The starting design was a nanobody (VHH) of 119 residues, modelled against the strands and C-terminal end of a BolA family transcriptional regulator from a Marinimicrobia bacterium. Nothing here was measured: structures and outcomes alike were computed.

The target, possibly a single domain of the protein: MLDQIEKQIRANLDVSHFEIRDDSEMHSGHSGNSSGGGHFTALIVSADFHGLPLLKRHRLVYHALGDLMGGSIHAFSMKTLTPDEIDSD

The starting nanobody: QVQLQESGGGLVQPGGSLRLSCAASGFNQNTLGMSWVRQAPGEGREWVSSISFFFGATYYADSVKGRFTIARDNVKNTLYLLMDSLKSDDTAVYYCARLRSGGRSSISWGQGTQVTVSS

Predicted complex (target, then binder):
Amino acid sequence: MLDQIEKQIRANLDVSHFEIRDDSEMHSGHSGNSSGGGHFTALIVSADFHGLPLLKRHRLVYHALGDLMGGSIHAFSMKTLTPDEIDSD
Amino acid sequence: QVQLQESGGGLVQPGGSLRLSCAASGFNQNTLGMSWVRQAPGEGREWVSSISFFFGATYYADSVKGRFTIARDNVKNTLYLLMDSLKSDDTAVYYCARLRSGGRSSISWGQGTQVTVSS
């Protein structure tokens, strides 16, 4: 599942750094979450985010995920950065 | 901009322990992580360990797994490398560095700190 999410995002965005963690176990024990959808948290660094406010960056990521949102992905938390926003020399 | 200063090295017997420190300044909240790299005399730089700031995950070269521990104090902005069961092969100058986009460490360091393991 994690490999599929990364592949889908990289197919639609120019990604220079990507980290993802499956947080489904952290959430599954609280409210009886039995929907089968996963909870994921990601760090995505992409030049495609240049000039975009946070809402638009998140919208690009949701668009890239497509049908995975609401199916295999119940919740997707993200930090979205451009390469320029990372500490540079 | 980013400033890194290593300390804590020294001369130690095989099997001994040392704790290295890296005082860091100029980081912002978007820094991806940090690494320790070492360079033995006449050799190239060898990656030792990394820590990701986003998830807090730690990574180690096979040559140091189980012996070295990387840690960060977020309040003091200090990176540590705890070295146990030191061997002569660990003799090197140790540098801290920050991670860059693309997953490779960038060299942004002072003079490093010398670790010498001598029988």

Numbering runs sequentially along each chain, with no antibody scheme. In the binder's first loop, CDR1, N30 lay against target L81, and L32 against target H17 and I86. In CDR2, S52 hydrogen-bonded to target E19, while F54 and F55 rested across the strands. In CDR3, R98 and R100 formed salt bridges with target D89, and S101 and G102 hydrogen-bonded to target S16. Each step made one mutation in the best design so far.

## Step 1: Position 28

Changing N to D at position 28 probably made binding far looser than in the starting design. The asparagine had only grazed target E85 and D87, and the variant could not be placed reliably. Aspartate has a similar shape but is negative and lacks the amide's hydrogen-bond donor, so it plausibly suited these acidic neighbours poorly.

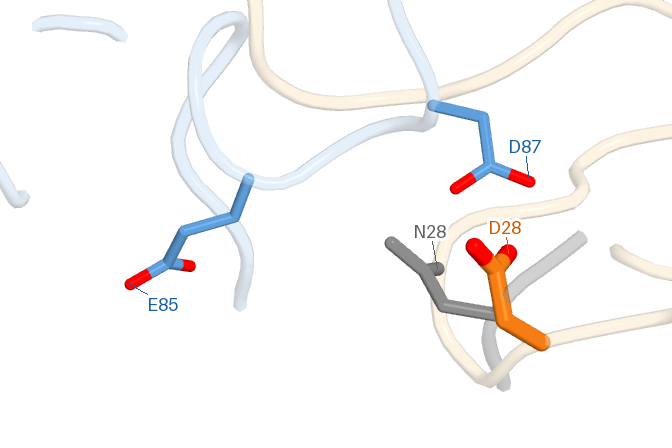
N to D at position 28, laid onto the earlier pose, with the old side chain gray, the new one orange and target E85 and D87 blue. These views use one predicted model apiece and draw its polar contacts as dashes; only those that persist from model to model count as bonds in the text.

## Step 2: Position 54

Introducing F to K at position 54 was predicted to lower binding sharply. The ring had covered target T41, A42, L43 and K79, whereas the lysine variant had no dependable pose. A flexible, charged chain was likely a poor substitute for a broad nonpolar face, especially beside another lysine.

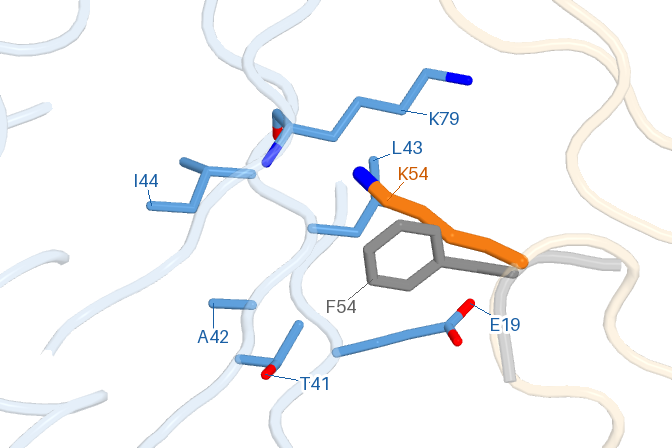
F to K at position 54, overlaid on the earlier pose near target T41, A42, L43 and K79.

## Step 3: Position 32

With L to K at position 32, computed affinity weakened greatly. Leucine had nestled against target H17 and I86, and no convincing arrangement emerged with lysine. The site may have needed leucine's compact, branched shape as well as its nonpolar character.

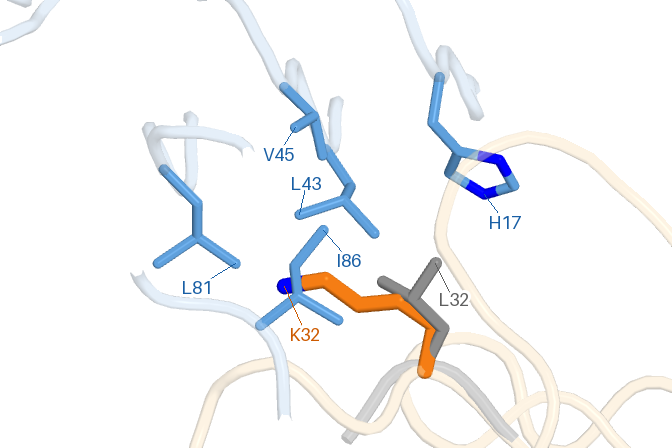
L to K at position 32, overlaid on the earlier pose near target H17, V45 and I86.

## Step 4: Position 52

The mutation S to H at position 52 gave tighter predicted binding and was carried forward. Histidine kept serine's hydrogen bond to target E19 and also packed against that residue. Elsewhere, binder N30 gained a hydrogen bond to target K79. The ring probably helped by adding contact surface while still offering the glutamate a polar partner.

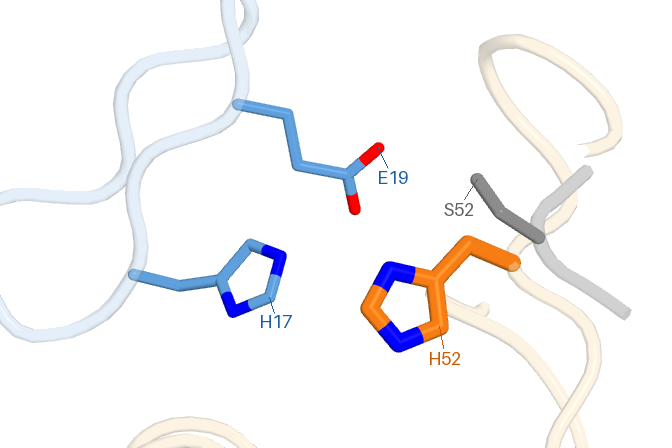
S to H at position 52, with target H17 and E19.

## Step 5: Position 55

Introducing F to I at position 55 dropped modelled binding far below that of the best design so far. Phenylalanine had spanned target E19, I20, R21 and T41. Isoleucine reached only E19 and R21 of these, although its backbone hydrogen-bonded to E19. Binder F54 also picked up target E19, and the backbone of binder Q29 replaced N30 in bonding to target K79. These additions apparently could not make up for the ring's wider coverage.

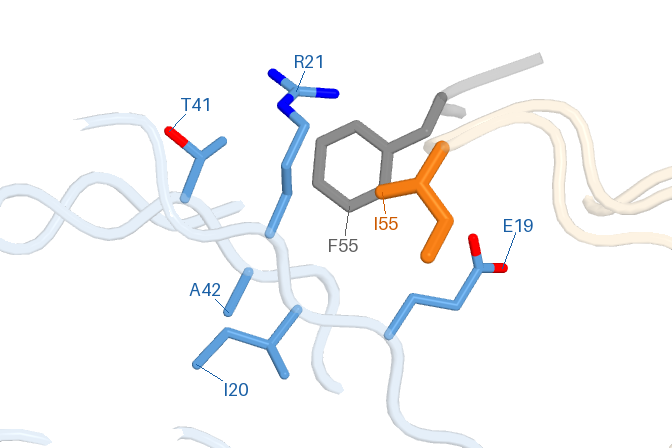
F to I at position 55, with target E19, I20, R21 and T41.

## Step 6: Position 32

For L to M at position 32, the prediction was much weaker affinity. The variant gave no trustworthy pose to compare with leucine's packing on target H17 and I86. Since methionine is also nonpolar and similar in size, the result suggested that hydrophobicity alone was insufficient and that branching mattered.

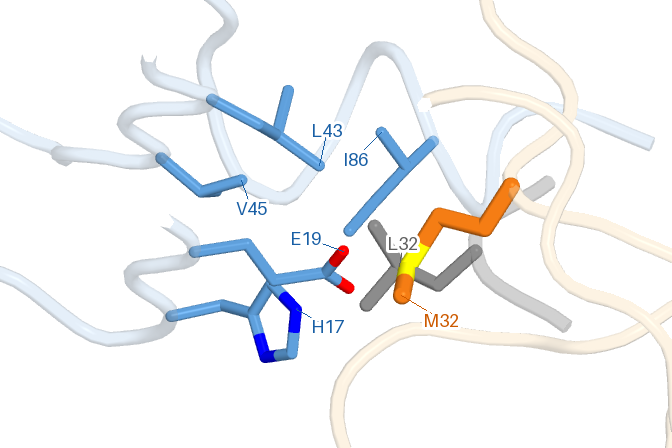
L to M at position 32, with target H17, L43, V45 and I86.

## Step 7: Position 30

Changing N to L at position 30 left predicted binding about level with the best design so far, and asparagine stayed. It had hydrogen-bonded to target K79 and touched target L81 and I86, while leucine retained only the L81 contact. Better nonpolar packing may have offset the losses, or the lost contacts may have been worth little.

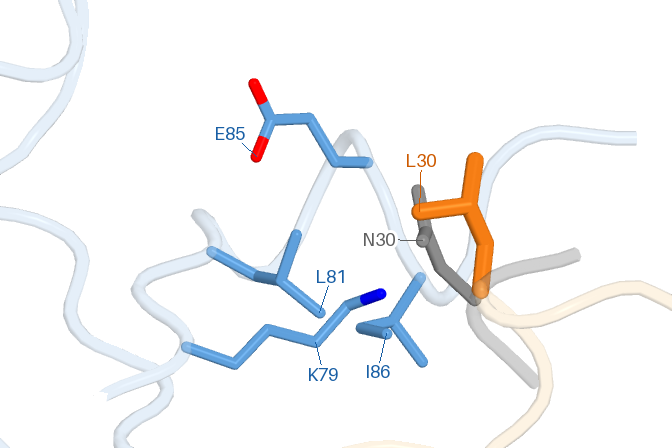
N to L at position 30, with target K79, L81, E85 and I86.

## Step 8: Position 32

Introducing L to R at position 32 was computed to lower binding steeply. The complex could no longer be modelled with confidence. Arginine is long and ends in a charge that is costly to shield from water, a likely mismatch for the spot leucine had filled against target H17 and I86.

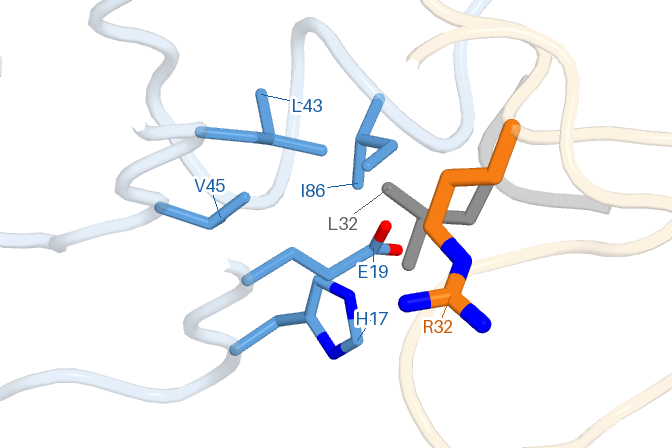
L to R at position 32, with target H17, E19, V45 and I86.

## Step 9: Position 100

With R to S at position 100, predicted affinity improved, and S100 joined H52 in the best design so far. Despite its salt bridge in the starting model, the arginine by now only brushed target D87. Serine likewise made only glancing contact with target I86 and D87.

The larger changes lay elsewhere. Binder R98 gained a hydrogen bond to the backbone of target I86, and binder I107 settled against target D87. The hydrogen bonds from binder N30 to target K79 and from binder G102 to target S16 disappeared. Removing a bulky, little-used side chain may have let CDR3 sit better against the target's C-terminal end.

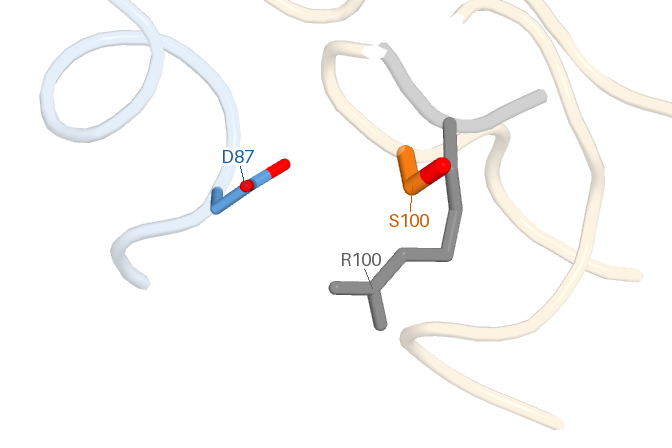
R to S at position 100, with target D87.

## Step 10: Position 98

The mutation R to H at position 98 gave far looser binding in the prediction. Arginine had hydrogen-bonded to the backbone of target I86 and D87 and formed a salt bridge with target D89. The variant's placement was uncertain, but histidine, shorter and mostly neutral, probably lacked both the reach and the charge for that role.

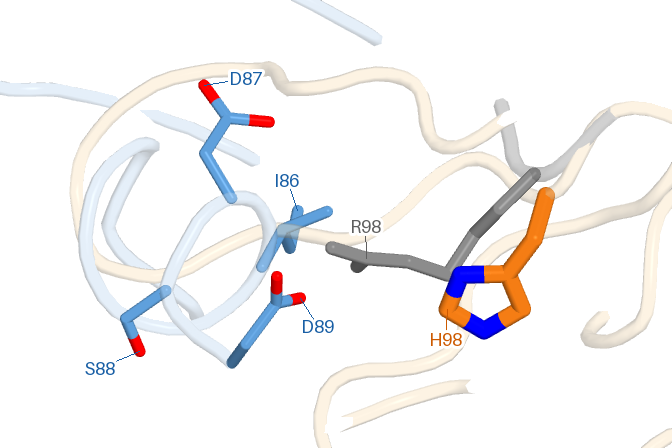
R to H at position 98, overlaid on the earlier pose near target I86, D87, S88 and D89.

## Step 11: Position 30

Introducing N to D at position 30 lowered expected binding severely. Asparagine had packed against target L81 and I86 and hydrogen-bonded to the backbone of target E85, while aspartate yielded no reliable pose. Because leucine had been tolerated in an earlier design, the likelier problem was a negative charge in nonpolar and acidic surroundings, more than the loss of the amide.

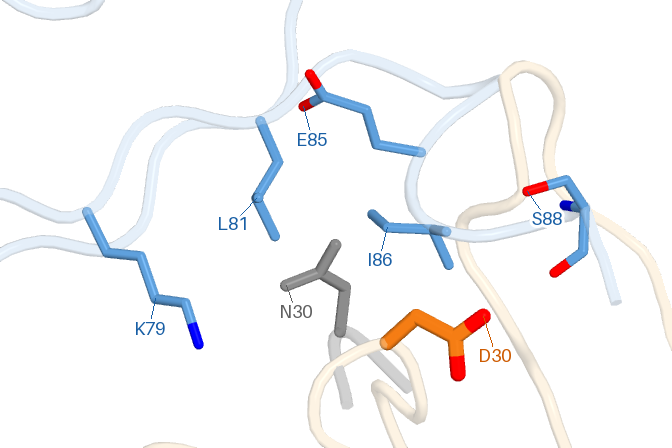
N to D at position 30, overlaid on the earlier pose near target L81, E85 and I86.

## Step 12: Position 55

For F to P at position 55, modelled affinity was much weaker. No credible arrangement replaced the ring's contacts with target E19, I20, R21 and T41. Like isoleucine, proline offers less surface than phenylalanine, and its constrained backbone may also have distorted CDR2.

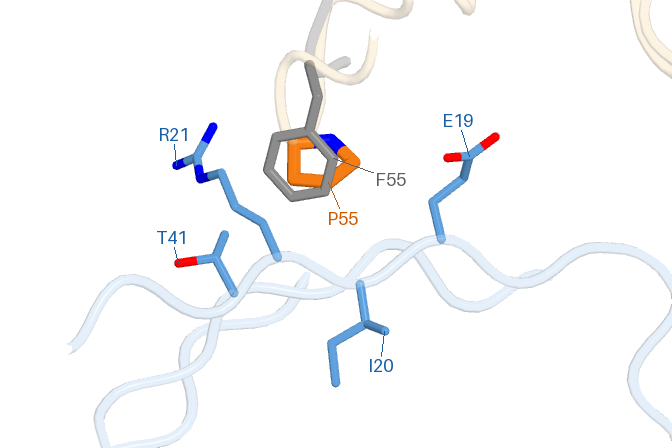
F to P at position 55, with target E19, I20, R21 and T41.

## Step 13: Position 101

Changing S to N at position 101 loosened predicted binding. In the best design so far, serine lay against target P83 and I86 and hydrogen-bonded to target D87 through both backbone and side chain. Asparagine gained a bond to target S16 but gave up the I86 contact and the side-chain bond to D87. Binder N30 also lost target I86, and binder R98 lost its bond to the target's D87 backbone and its salt bridge with D89. The larger residue seemed to unsettle a network of contacts.

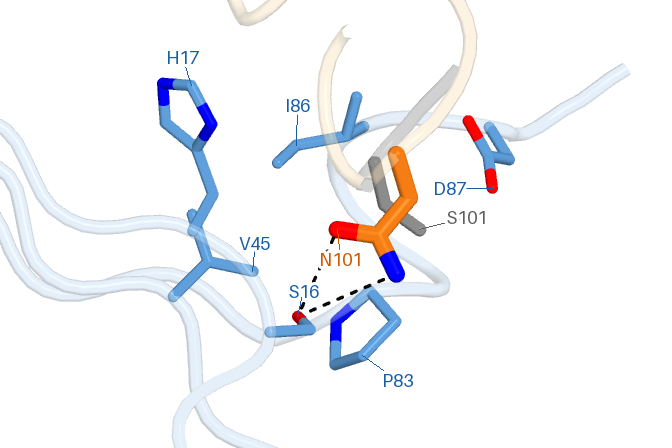
S to N at position 101, with target S16, P83, I86 and D87.

## Step 14: Position 54

Introducing F to I at position 54 was predicted to cut binding heavily. Isoleucine kept the position nonpolar, yet the variant could not be confidently seated on the target. Together with the lysine result, this suggested that the patch formed by target T41, A42, L43 and K79 preferred a large, flat ring.

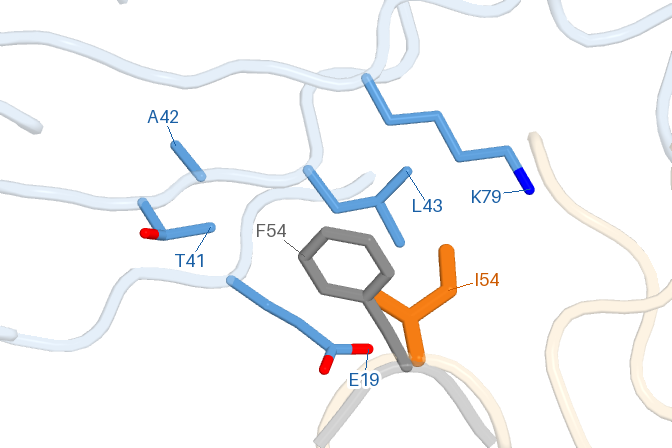
F to I at position 54, overlaid on the earlier pose near target T41, A42, L43 and K79.

## Step 15: Position 102

With G to N at position 102, computed affinity improved, and the mutation was kept alongside H52 and S100. Glycine had scarcely met target S16 and H17. The asparagine's backbone hydrogen-bonded to target H17, and binder L32 extended its packing to target V45. Since the new bond came from the backbone, the benefit may have lain in steadying the loop with a residue less flexible than glycine.

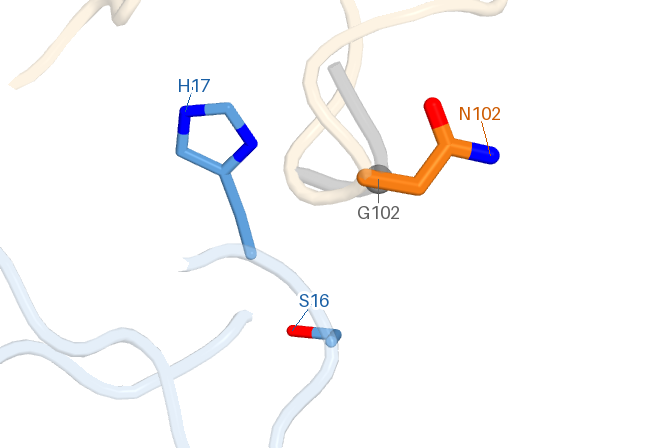
G to N at position 102, with target S16 and H17.

## Step 16: Position 101

The mutation S to T at position 101 gave looser modelled binding than the best design so far. Threonine still touched target I86 but lost serine's contact with target P83 and its hydrogen bonds to target D87. Binder N30 and R98 lost their interactions with target I86, and binder L32 slipped off target V45. Threonine retains a hydroxyl, so, as with asparagine, extra bulk was the likely cause.

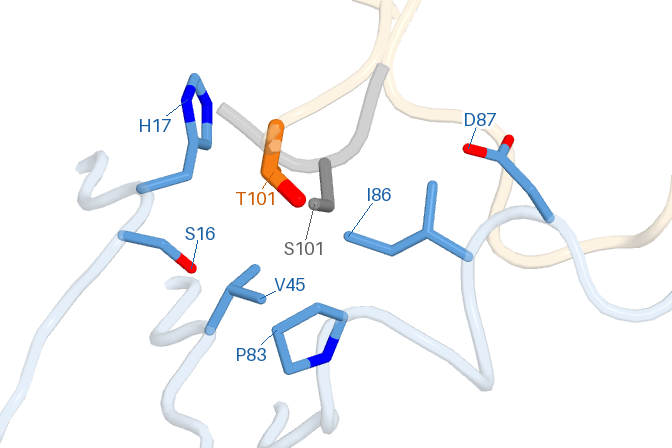
S to T at position 101, with target P83, I86 and D87.

## Step 17: Position 32

Introducing L to H at position 32 lowered predicted binding by a wide margin. Leucine by now touched target H17, V45 and I86, and the histidine variant had no well-defined pose. A flat, polar ring presumably fitted this largely nonpolar site poorly.

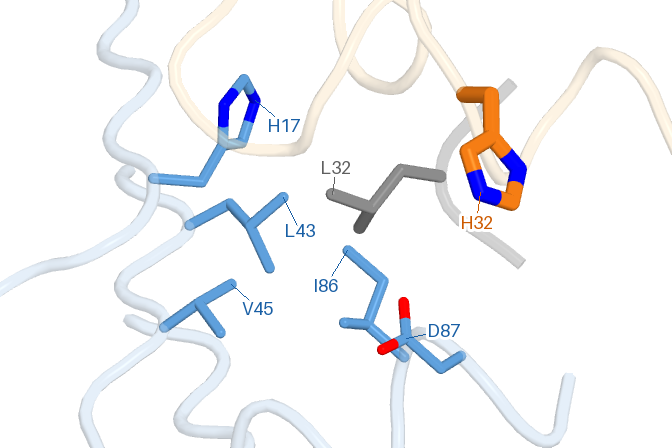
L to H at position 32, with target H17, V45 and I86.

## The final design

The best design overall combined S to H at position 52, R to S at position 100 and G to N at position 102. It ranked far above the start, and its predicted interface was moderately confident.

Its sequence: QVQLQESGGGLVQPGGSLRLSCAASGFNQNTLGMSWVRQAPGEGREWVSSIHFFFGATYYADSVKGRFTIARDNVKNTLYLLMDSLKSDDTAVYYCARLSSNGRSSISWGQGTQVTVSS

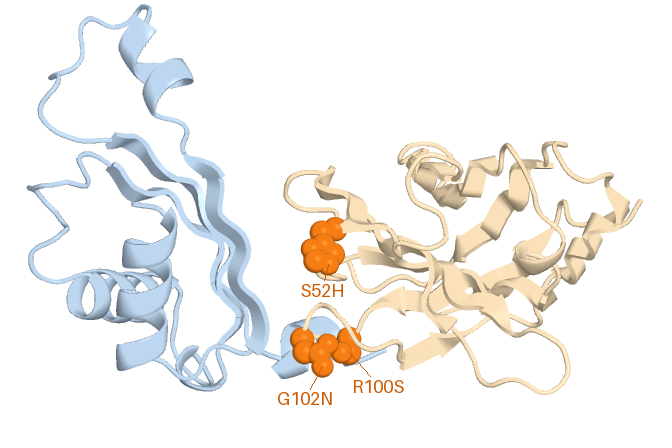
The whole final complex, with the target pale blue, the binder pale orange and the side chains that differ from the start as orange spheres.

## What this target wants from a binder

Against the target's strands, the predictions favored aromatic rings at binder positions 54 and 55, and histidine at 52 to both bond with and pack against target E19. At binder position 32 they favored leucine, resting on target H17, V45 and I86, over every alternative tried, even methionine.

At the target's acidic C-terminal end, they favored arginine at binder position 98 to reach target D89, and a small serine at 101 to bond with target D87. Nearby in the binder, serine at 100 and asparagine at 102 seemed to help CDR3 settle. Binder positions 28 and 30 did better neutral than acidic: both asparagines hydrogen-bonded to the target's backbone in the final model, although leucine was tolerated at 30.

The binder changes to avoid, according to these predictions, were negative charge at 28 or 30, a charged or differently shaped residue at 32, loss of the ring at 54 or 55, loss of the long positive side chain at 98, and added bulk at 101.